# Shaping a minibinder for an archaeal START domain

The surface covered by the binder was largely hydrophobic, formed by strands, loops and helices of a coenzyme Q-binding protein COQ10 START domain-containing protein from a Nitrososphaerota archaeon. All structures and effects on binding described here came from computation, and none was measured.

Target sequence: MAKFDVDIFVSSNSVKLFELATDFENFNRFSPAQIKEISIVEQSDKEIITNEILTFNTIFKNVEIKQKTKHLVNYPKTITSEVIEGPFKKTVLEISFSDTETQTKISVKADVKIGLKYAILSPLIGRLYKGIVTGLIYKMNNVIMNDEKI

Starting binder: MLAIINRVLKELIVLAESPDGSDDEIDKVMKEVGSEVRRYSGDFSPEDYKEIVEELKDAIKKL

The predicted pose of the binder on its target:
């Protein structure tokens, strides 16, 4: 039930943004302390399967999360990512890139599977995910813009 | 992208399930999330963020 849909407009080149978004094994650059590893374990023409090892510190202990994600990559237009193993199994994120006359439009649709135990958190999680996704897209845009200014 | 989003979600759930979790730990996590959102987003006001933090604290108490 934690679903969100957002359109974001940025000035960077749509193909460069797509390539950055599909650079899976280096995506930890946006959260270096919390992503231990992202590795490609299977790859074909349009399908990539990644393993992710995520860590975070709590006041109690370090926690590791293992996740396997299937990405359907339709270069340079659409990335559809589905969690196929892990605590959020069947969560889907779809990112679409399109050009306007002056900007790139990035459309993000998400359906986050959080389980019945946490259903009361669903509306709050949807709002937080929308904010986090927006922030990540602007971080990616800034990376491209900084590279182009040098 | 999905890995970063799910990592943050799992962090919030672990804090919510913690028997010794405190408002201070929730505030630290939400401050980090909020600073990332505010840095790059025009759609997410500081007032909306504060409201979300209060709703999260209330929802955690009901779990």
């Amino acid at each position: 039930m934690a679903k969100f849909d957002v359109d974001i407009f940025v000035s960077s080149n749509s193909v460069k943004l797509f390539e950055l978004a599909t650079d899976f094994e280096n995506f930890n650059r946006f959260s270096p302390a919390q992503i231990k590893e992202i590795s490609i374990v299977e790859q074909s023409d349009k399908e990539i399967i990644t393993n992710e090892i995520l860590t975070f510190n709590t006041i109690f202990k370090n926690v590791e999360i293992k996740q396997k994600t299937k990405h359907l990559v339709n270069y340079p237009k659409t990335i559809t990512s589905e969690v196929i193993e892990g605590p959020f199994k069947k969560t889907v994120l779809e990112i679409s890139f399109s050009d306007t006359e002056t900007q790139t439009k990035i459309s993000v649709k998400a359906d986050v599977k959080i389980g019945l135990k946490y259903a009361i958190l669903s509306p709050l999680i949807g709002r937080l995910y929308k904010g986090i996704v927006t922030g990540l897209i602007y971080k990616m845009n800034n990376v491209i813009m900084n590279d182009e200014k040098i | 992208m999905l890995a970063i989003i799910n990592r943050v979600l799992k962090e919030l759930i672990v804090l919510a399930e913690s028997p010794d979790g405190s408002d201070d730990e929730i505030d630290k996590v939400m401050k980090e999330v909020g600073s990332e959102v505010r840095r790059y987003s025009g759609d997410f006001s500081p007032e909306d963020y504060k409201e979300i933090v209060e709703e999260l604290k209330d929802a955690i108490k009901k779990l």

The binder had 63 residues and three helices. Helix 1 ran from a pocket lined by target Phe27, Leu93 and Leu136 toward target Phe56, Phe88 and Tyr118. Helices 2 and 3 lay along the target's helical stretch from Ile120 to Lys139. Each trial made several replacements in the current lead, initially the starting binder, and was compared with it.

## Trial 1: Leu9Gly, Ala59Ile, Leu63Val

Predicted binding was reduced, and the set was dropped. Binder Leu9 had rested against target Phe88, Ile125 and Tyr129, while binder Ala59 grazed target Leu121 and binder Leu63 met target Ile120. The variant could not be placed reliably. Glycine removes a hydrophobic anchor and loosens helices, making it a plausible but unproven culprit.

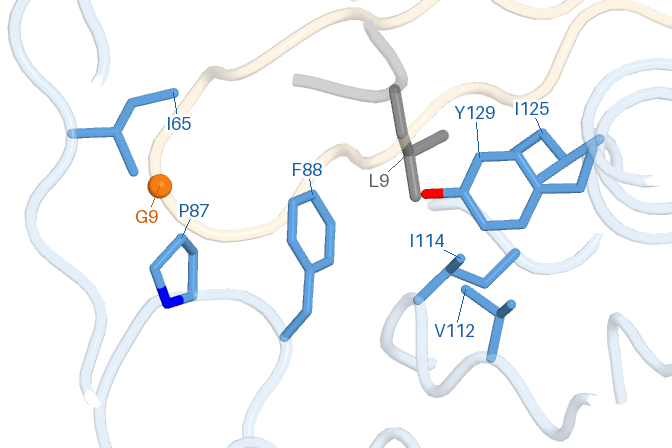
Leu9Gly, laid onto the earlier pose near target Phe88, Ile125 and Tyr129, with the old side chain gray, the new one orange and target residues blue. In every panel, a dashed line is a polar contact in that particular model; the discussion ignores those that don't recur across predictions.

## Trial 2: Lys10Ala, Glu36Tyr, Ala59Arg

The calculation favored this set, which became the current lead. Binder Glu36 had formed a salt bridge with target Lys139; tyrosine instead hydrogen-bonded to target Ser31 and lay against Pro32, Ile132 and Leu136. Binder Arg59 reached the backbone of target Ile120 with a hydrogen bond. Binder Ala10 kept target Phe56 and Phe88 but gave up Ile65. The added packing and hydrogen bonds may have outweighed the lost charge pairs, which included binder Glu55 with target Arg127.

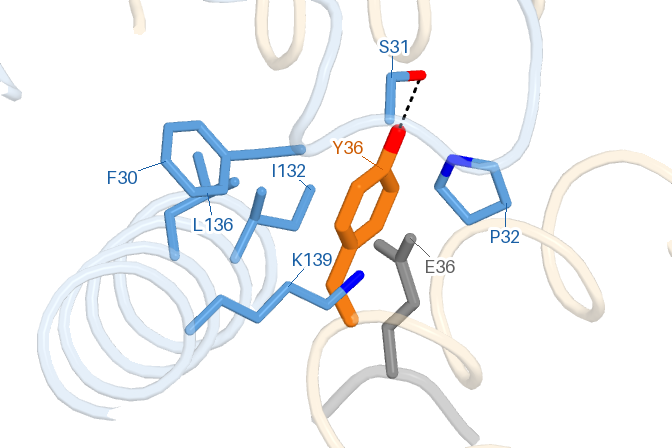
Glu36Tyr beside target Ser31, Pro32, Ile132, Leu136 and Lys139.

## Trial 3: Glu11Ser, Glu17Gln

Predicted binding was essentially unchanged, so the current lead stayed. Binder Ser11 still touched target Phe56, and binder Gln17 preserved the hydrogen bond and packing with target Tyr118. Neither contact appeared to require a negative charge.

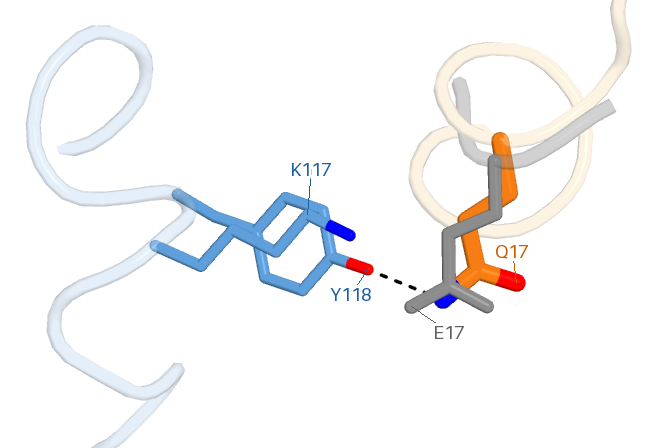
Glu17Gln near target Lys117 and Tyr118.

## Trial 4: Glu32Arg, Val33Ala, Leu56Lys

These replacements were expected to hurt and were discarded. Binder Val33 had covered target Ile132, binder Leu56 had met target Leu124, and binder Glu32 only brushed target Ala33. No dependable complex emerged. Shrinking one hydrophobic side chain and charging another may have weakened the grip on the target's helical stretch.

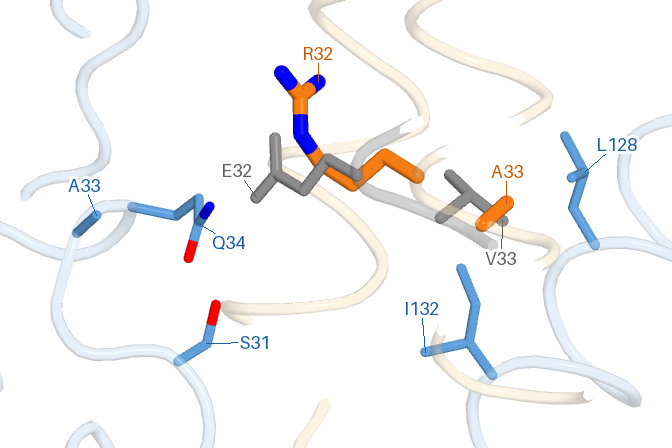
Val33Ala and Glu32Arg near target Ala33, Leu128 and Ile132.

## Trial 5: Ile52Leu, Glu55Thr

The calculation showed no clear preference, and the current lead was retained. Binder position 52 shifted from target Arg127 and Leu128 to Leu124, which binder position 55 stopped touching on becoming threonine. One contact may simply have stood in for another.

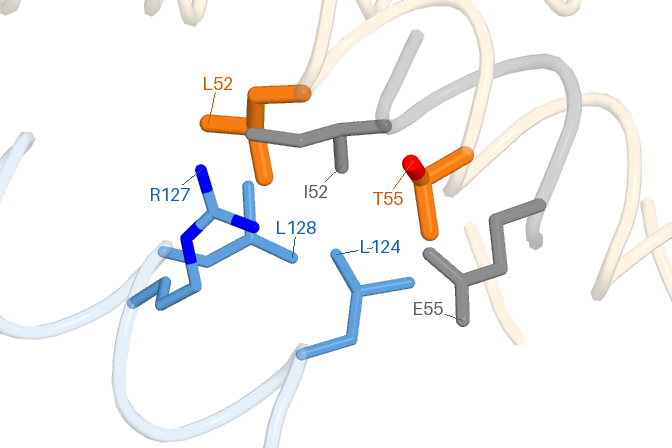
Ile52Leu and Glu55Thr beside target Leu124, Arg127 and Leu128.

## Trial 6: Ala3Val, Ile4Val, Asn6Gly

This combination was strongly disfavored by the calculation and went no further. Binder Ile4 had sat among target Phe27, Phe30, Ser31, Ile35 and Leu136, with binder Ala3 against target Glu52. Binder Asn6 had hydrogen-bonded to target Gln67. The variant's position was uncertain, but glycine cannot make that side-chain bond, and valine at position 3 might have crowded the site.

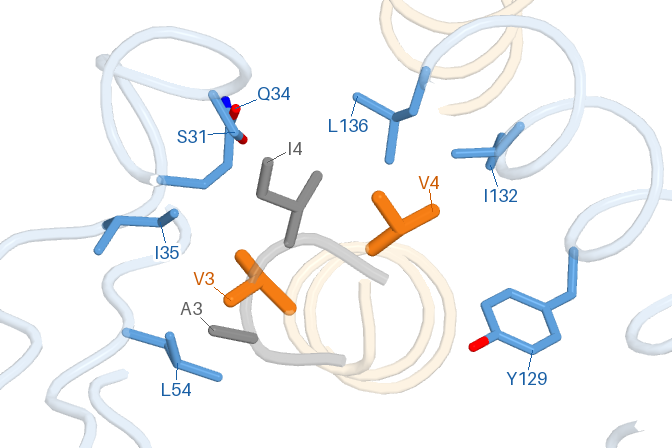
Ile4Val and Ala3Val near target Ser31, Ile35, Leu54 and Leu136.

## Trial 7: Ala10Trp, Asp20Glu

Neither gain nor loss was evident in predicted binding, and the pair was not adopted. Binder Trp10 added target Ile65, Pro87 and Tyr118 to its neighbors, while binder position 20 loosened its contact with target Phe60. Binder Ile13 and Val14 lost contacts nearby, so the large ring may have redistributed packing more than it added any.

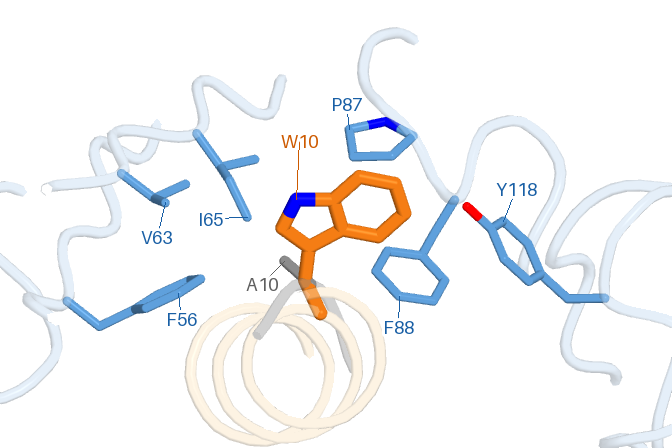
Ala10Trp among target Phe56, Ile65, Pro87, Phe88 and Tyr118.

## Trial 8: Ile4Pro, Glu17Asp

Predicted binding improved greatly, and both replacements entered the current lead. Binder Pro4 kept most of isoleucine's neighbors, losing target Phe30. Proline is often tolerated in a helix's first turn, where its missing amide hydrogen costs little. Binder Asp17 retained the hydrogen bond to target Tyr118 and added a salt bridge with Lys117, perhaps because the shorter acid positioned its charge better. Their separate contributions remained unknown.

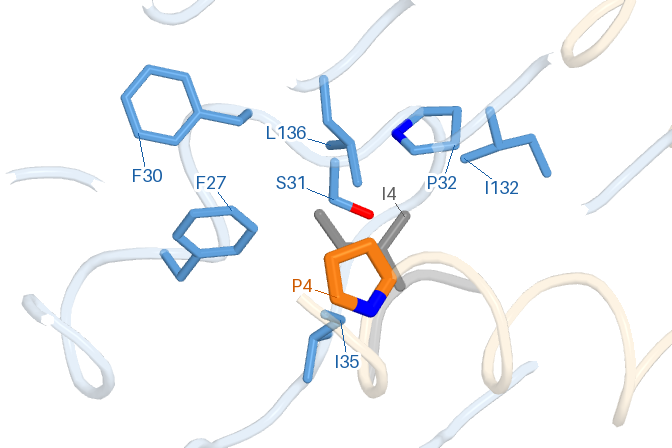
Ile4Pro among target Phe27, Phe30, Ser31, Ile35 and Leu136.

## Trial 9: Glu11Lys, Tyr40Leu

The pair was disfavored by the calculation and set aside. Binder Lys11 gained a hydrogen bond to the backbone of target Asn57. Binder position 40 stayed on target Gly135 but exchanged Lys139 for Tyr138. A flat ring may suit the surface over that glycine better than leucine, although binder Pro4, Asn6 and Arg7 also lost contacts.

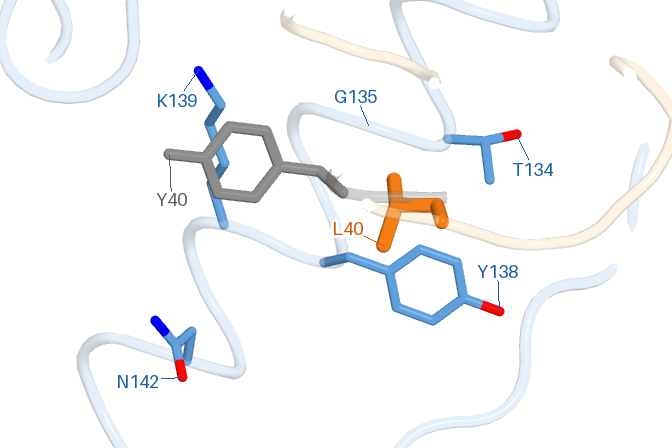
Tyr40Leu beside target Gly135, Tyr138 and Lys139.

## Trial 10: Val29Met, Ser41Ala, Ile60Val

Predicted binding fell, leaving the current lead in place. Binder Ala41 kept target Thr134 but lost Tyr138, and binder Val60 scarcely reached target Leu121, which isoleucine had contacted. Both smaller side chains probably thinned the packing. Binder position 29 had no consistent target partner before or after.

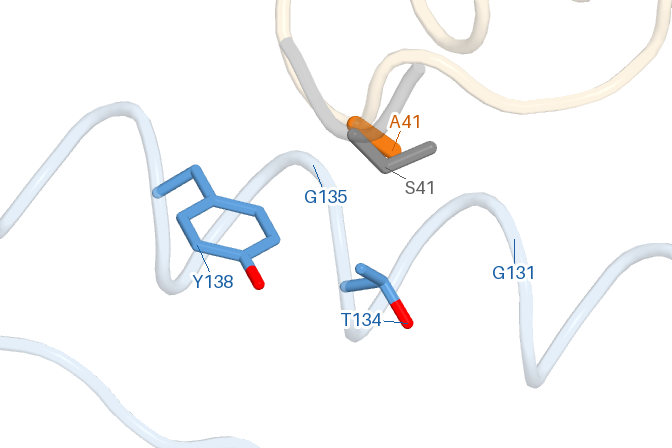
Ser41Ala near target Thr134 and Tyr138.

## Trial 11: Leu2Met, Met30Ala, Tyr40Val

This set was expected to hurt badly and was not kept. Binder Met2 stayed on target Ser81 and traded Leu93 for Val83 and Thr91. Binder Ala30 lost methionine's contact with target Leu128, and binder Val40 met target Ile132 and Leu136 instead of Gly135 and Lys139. Removing so much bulk from helix 2 was a likely cost.

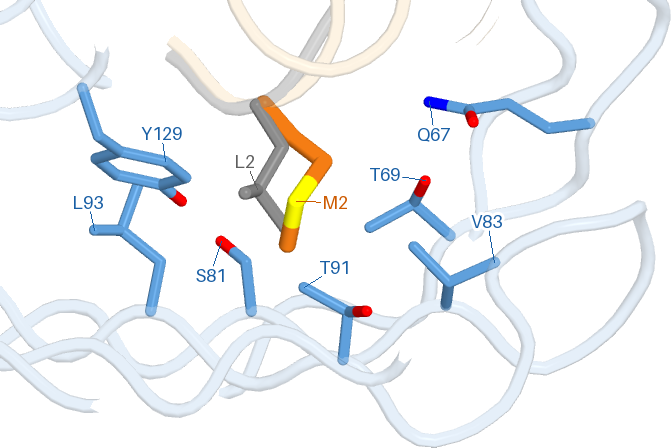
Leu2Met near target Ser81, Val83, Thr91 and Leu93.

## Trial 12: Val29Met, Arg39Tyr

The calculation disfavored these replacements, and the current lead stood. Neither binder position consistently touched the target before or after, so direct contacts did not explain the result. The effect may have been indirect, since binder Tyr36 lost a hydrogen bond to the backbone of target Leu136 and binder Val37 left target Ile132.

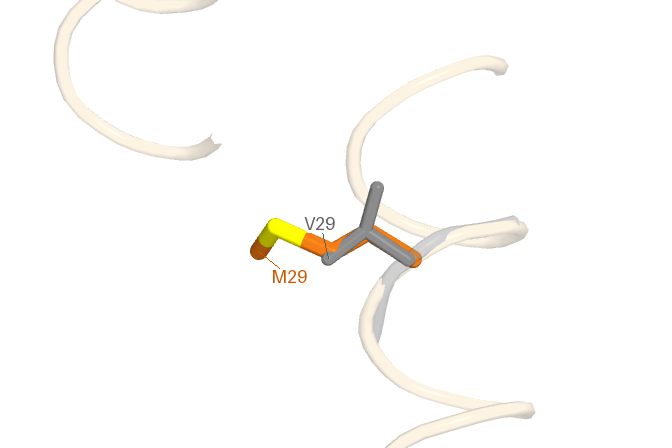
Val29Met, with no target residue close enough to be drawn.

## Trial 13: Leu2Met, Ala3Gly, Phe44Trp

These replacements were expected to help and were carried forward. Binder Met2 now kept target Ser81 and Leu93 while adding Glu82, Val83 and Thr91. Binder Gly3 gave up contact with target Glu52, and binder Trp44 met target Leu128 as phenylalanine had. Glycine may have let flexible methionine settle against the strands. Leu2Met had also appeared in trial 11, so it could not be called beneficial by itself.

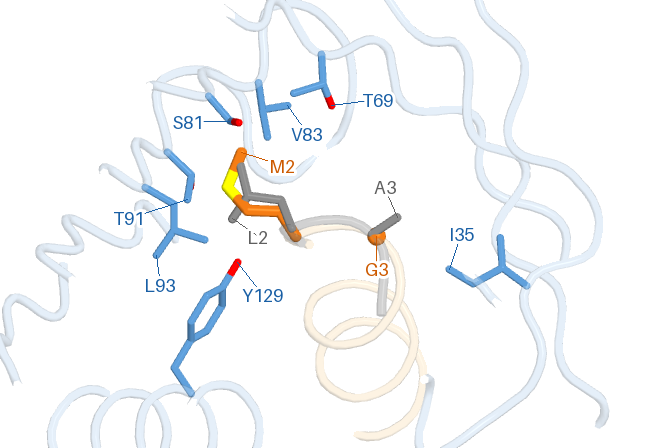
Leu2Met and Ala3Gly near target Ile35, Ser81, Val83, Thr91 and Leu93.

## Trial 14: Glu11Lys, Gly21Ala, Ile26Lys

Predicted binding dropped sharply, and the set was discarded. Binder Lys11 stayed on target Phe56, binder Ala21 gained target Phe60, and binder position 26 remained without a steady partner. These contacts explained little. Changes to the binder's own loop or packing may have contributed, as distant binder Met1 lost target Leu93 and Leu136.

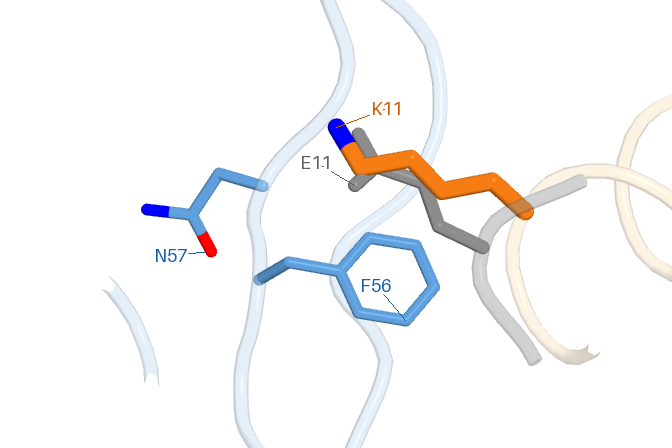
Glu11Lys beside target Phe56 and Asn57.

## Trial 15: Leu12Ile, Val29Met, Tyr36Glu

The calculation strongly disfavored this set, so the current lead remained. Binder Glu36 recovered its salt bridge with target Lys139 but surrendered tyrosine's packing on target Pro32 and Gly135 and its hydrogen bonds to the backbone of Phe30 and Leu136. Binder positions 12 and 29 still touched little or nothing. Together with trial 2, this suggested that tyrosine suited the site better, though neither trial isolated it.

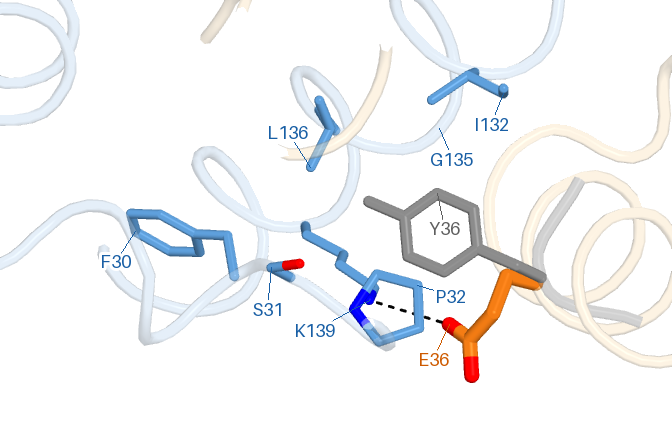
Tyr36Glu among target Phe30, Pro32, Gly135, Leu136 and Lys139.

## Trial 16: Arg39Tyr, Tyr40Leu

A large reduction in predicted binding kept this pair out of the current lead. Binder Tyr39 gained a hydrogen bond to the backbone of target Arg29 and packing on Pro32 and Lys139. Binder Leu40 retained target Gly135 and Lys139 and added Leu136. These gains did not explain the outcome, but binder Arg7 lost its hydrogen bond to the backbone of target Gln34, hinting at a disturbed fit.

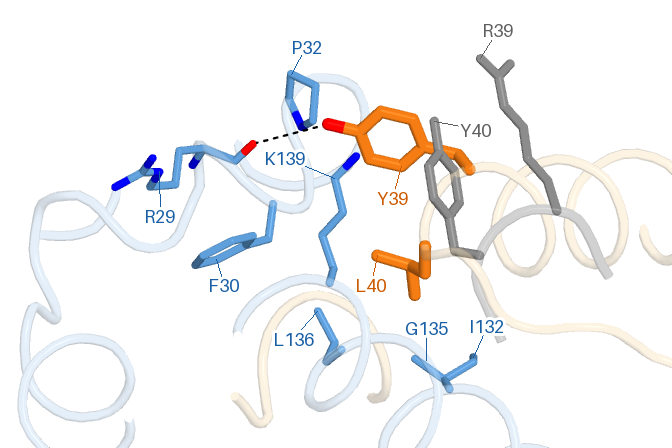
Tyr40Leu and Arg39Tyr, with the old binder laid onto the new pose, near target Arg29, Pro32, Gly135 and Lys139.

## Trial 17: Glu11Lys, Ser41Ala, Ile52Phe

This combination was expected to hurt and was not adopted. Binder Phe52 extended its contact from target Arg127 to Leu124 and Leu128, while binder Lys11 stayed on target Phe56. Binder Ala41 again lost target Tyr138 and now only skimmed Thr134, which may have offset any benefit from the ring.

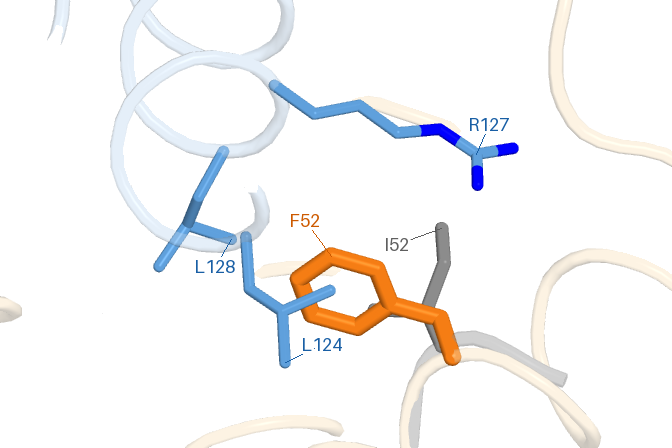
Ile52Phe beside target Leu124, Arg127 and Leu128.

## What the target wants from a binder

The best design came from trial 13 and carried Leu2Met, Ala3Gly, Ile4Pro, Lys10Ala, Glu17Asp, Glu36Tyr, Phe44Trp and Ala59Arg. Its interface was modelled with confidence, and its predicted binding was far better than the starting binder's.

Final binder: MMGPINRVLAELIVLADSPDGSDDEIDKVMKEVGSYVRRYSGDWSPEDYKEIVEELKDRIKKL

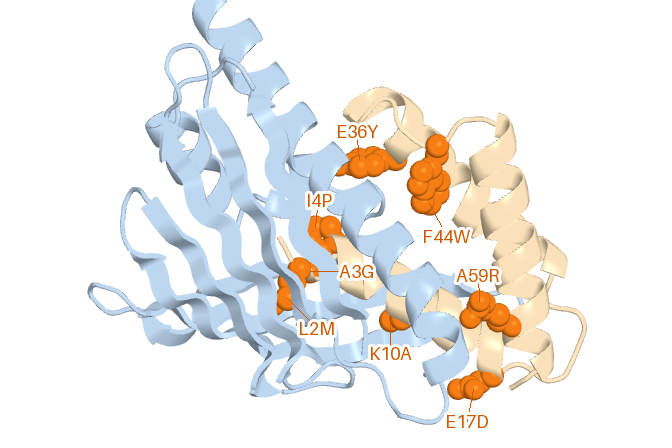
The final complex, with the target pale blue, the binder pale orange and side chains that differ from the start as orange spheres.

On helix 1 and its tip, the predictions favored hydrophobic binder residues at positions 1, 2, 5, 9 and 13, along the surface from target Phe27 and Leu93 to Phe88 and Tyr129, with compact Gly3 and Pro4 between them. Polar anchors came from binder Asn6 at target Gln67 and Tyr129, and from binder Asp17 at target Lys117 and Tyr118. Position 10 tolerated both alanine and tryptophan.

Along the target's helical stretch, the predictions favored binder tyrosines at 36 and 40, serine at 41, hydrophobic side chains at 30, 33, 44 and 56, and arginine at 59 reaching the backbone of target Ile120.

The calculation disfavored sets that put glycine at binder position 6 or 9, trimmed the hydrophobic contacts of helix 2, or replaced either tyrosine. Glu11Lys, Val29Met, Arg39Tyr and Ser41Ala also recurred only in disfavored sets, although none was tried alone.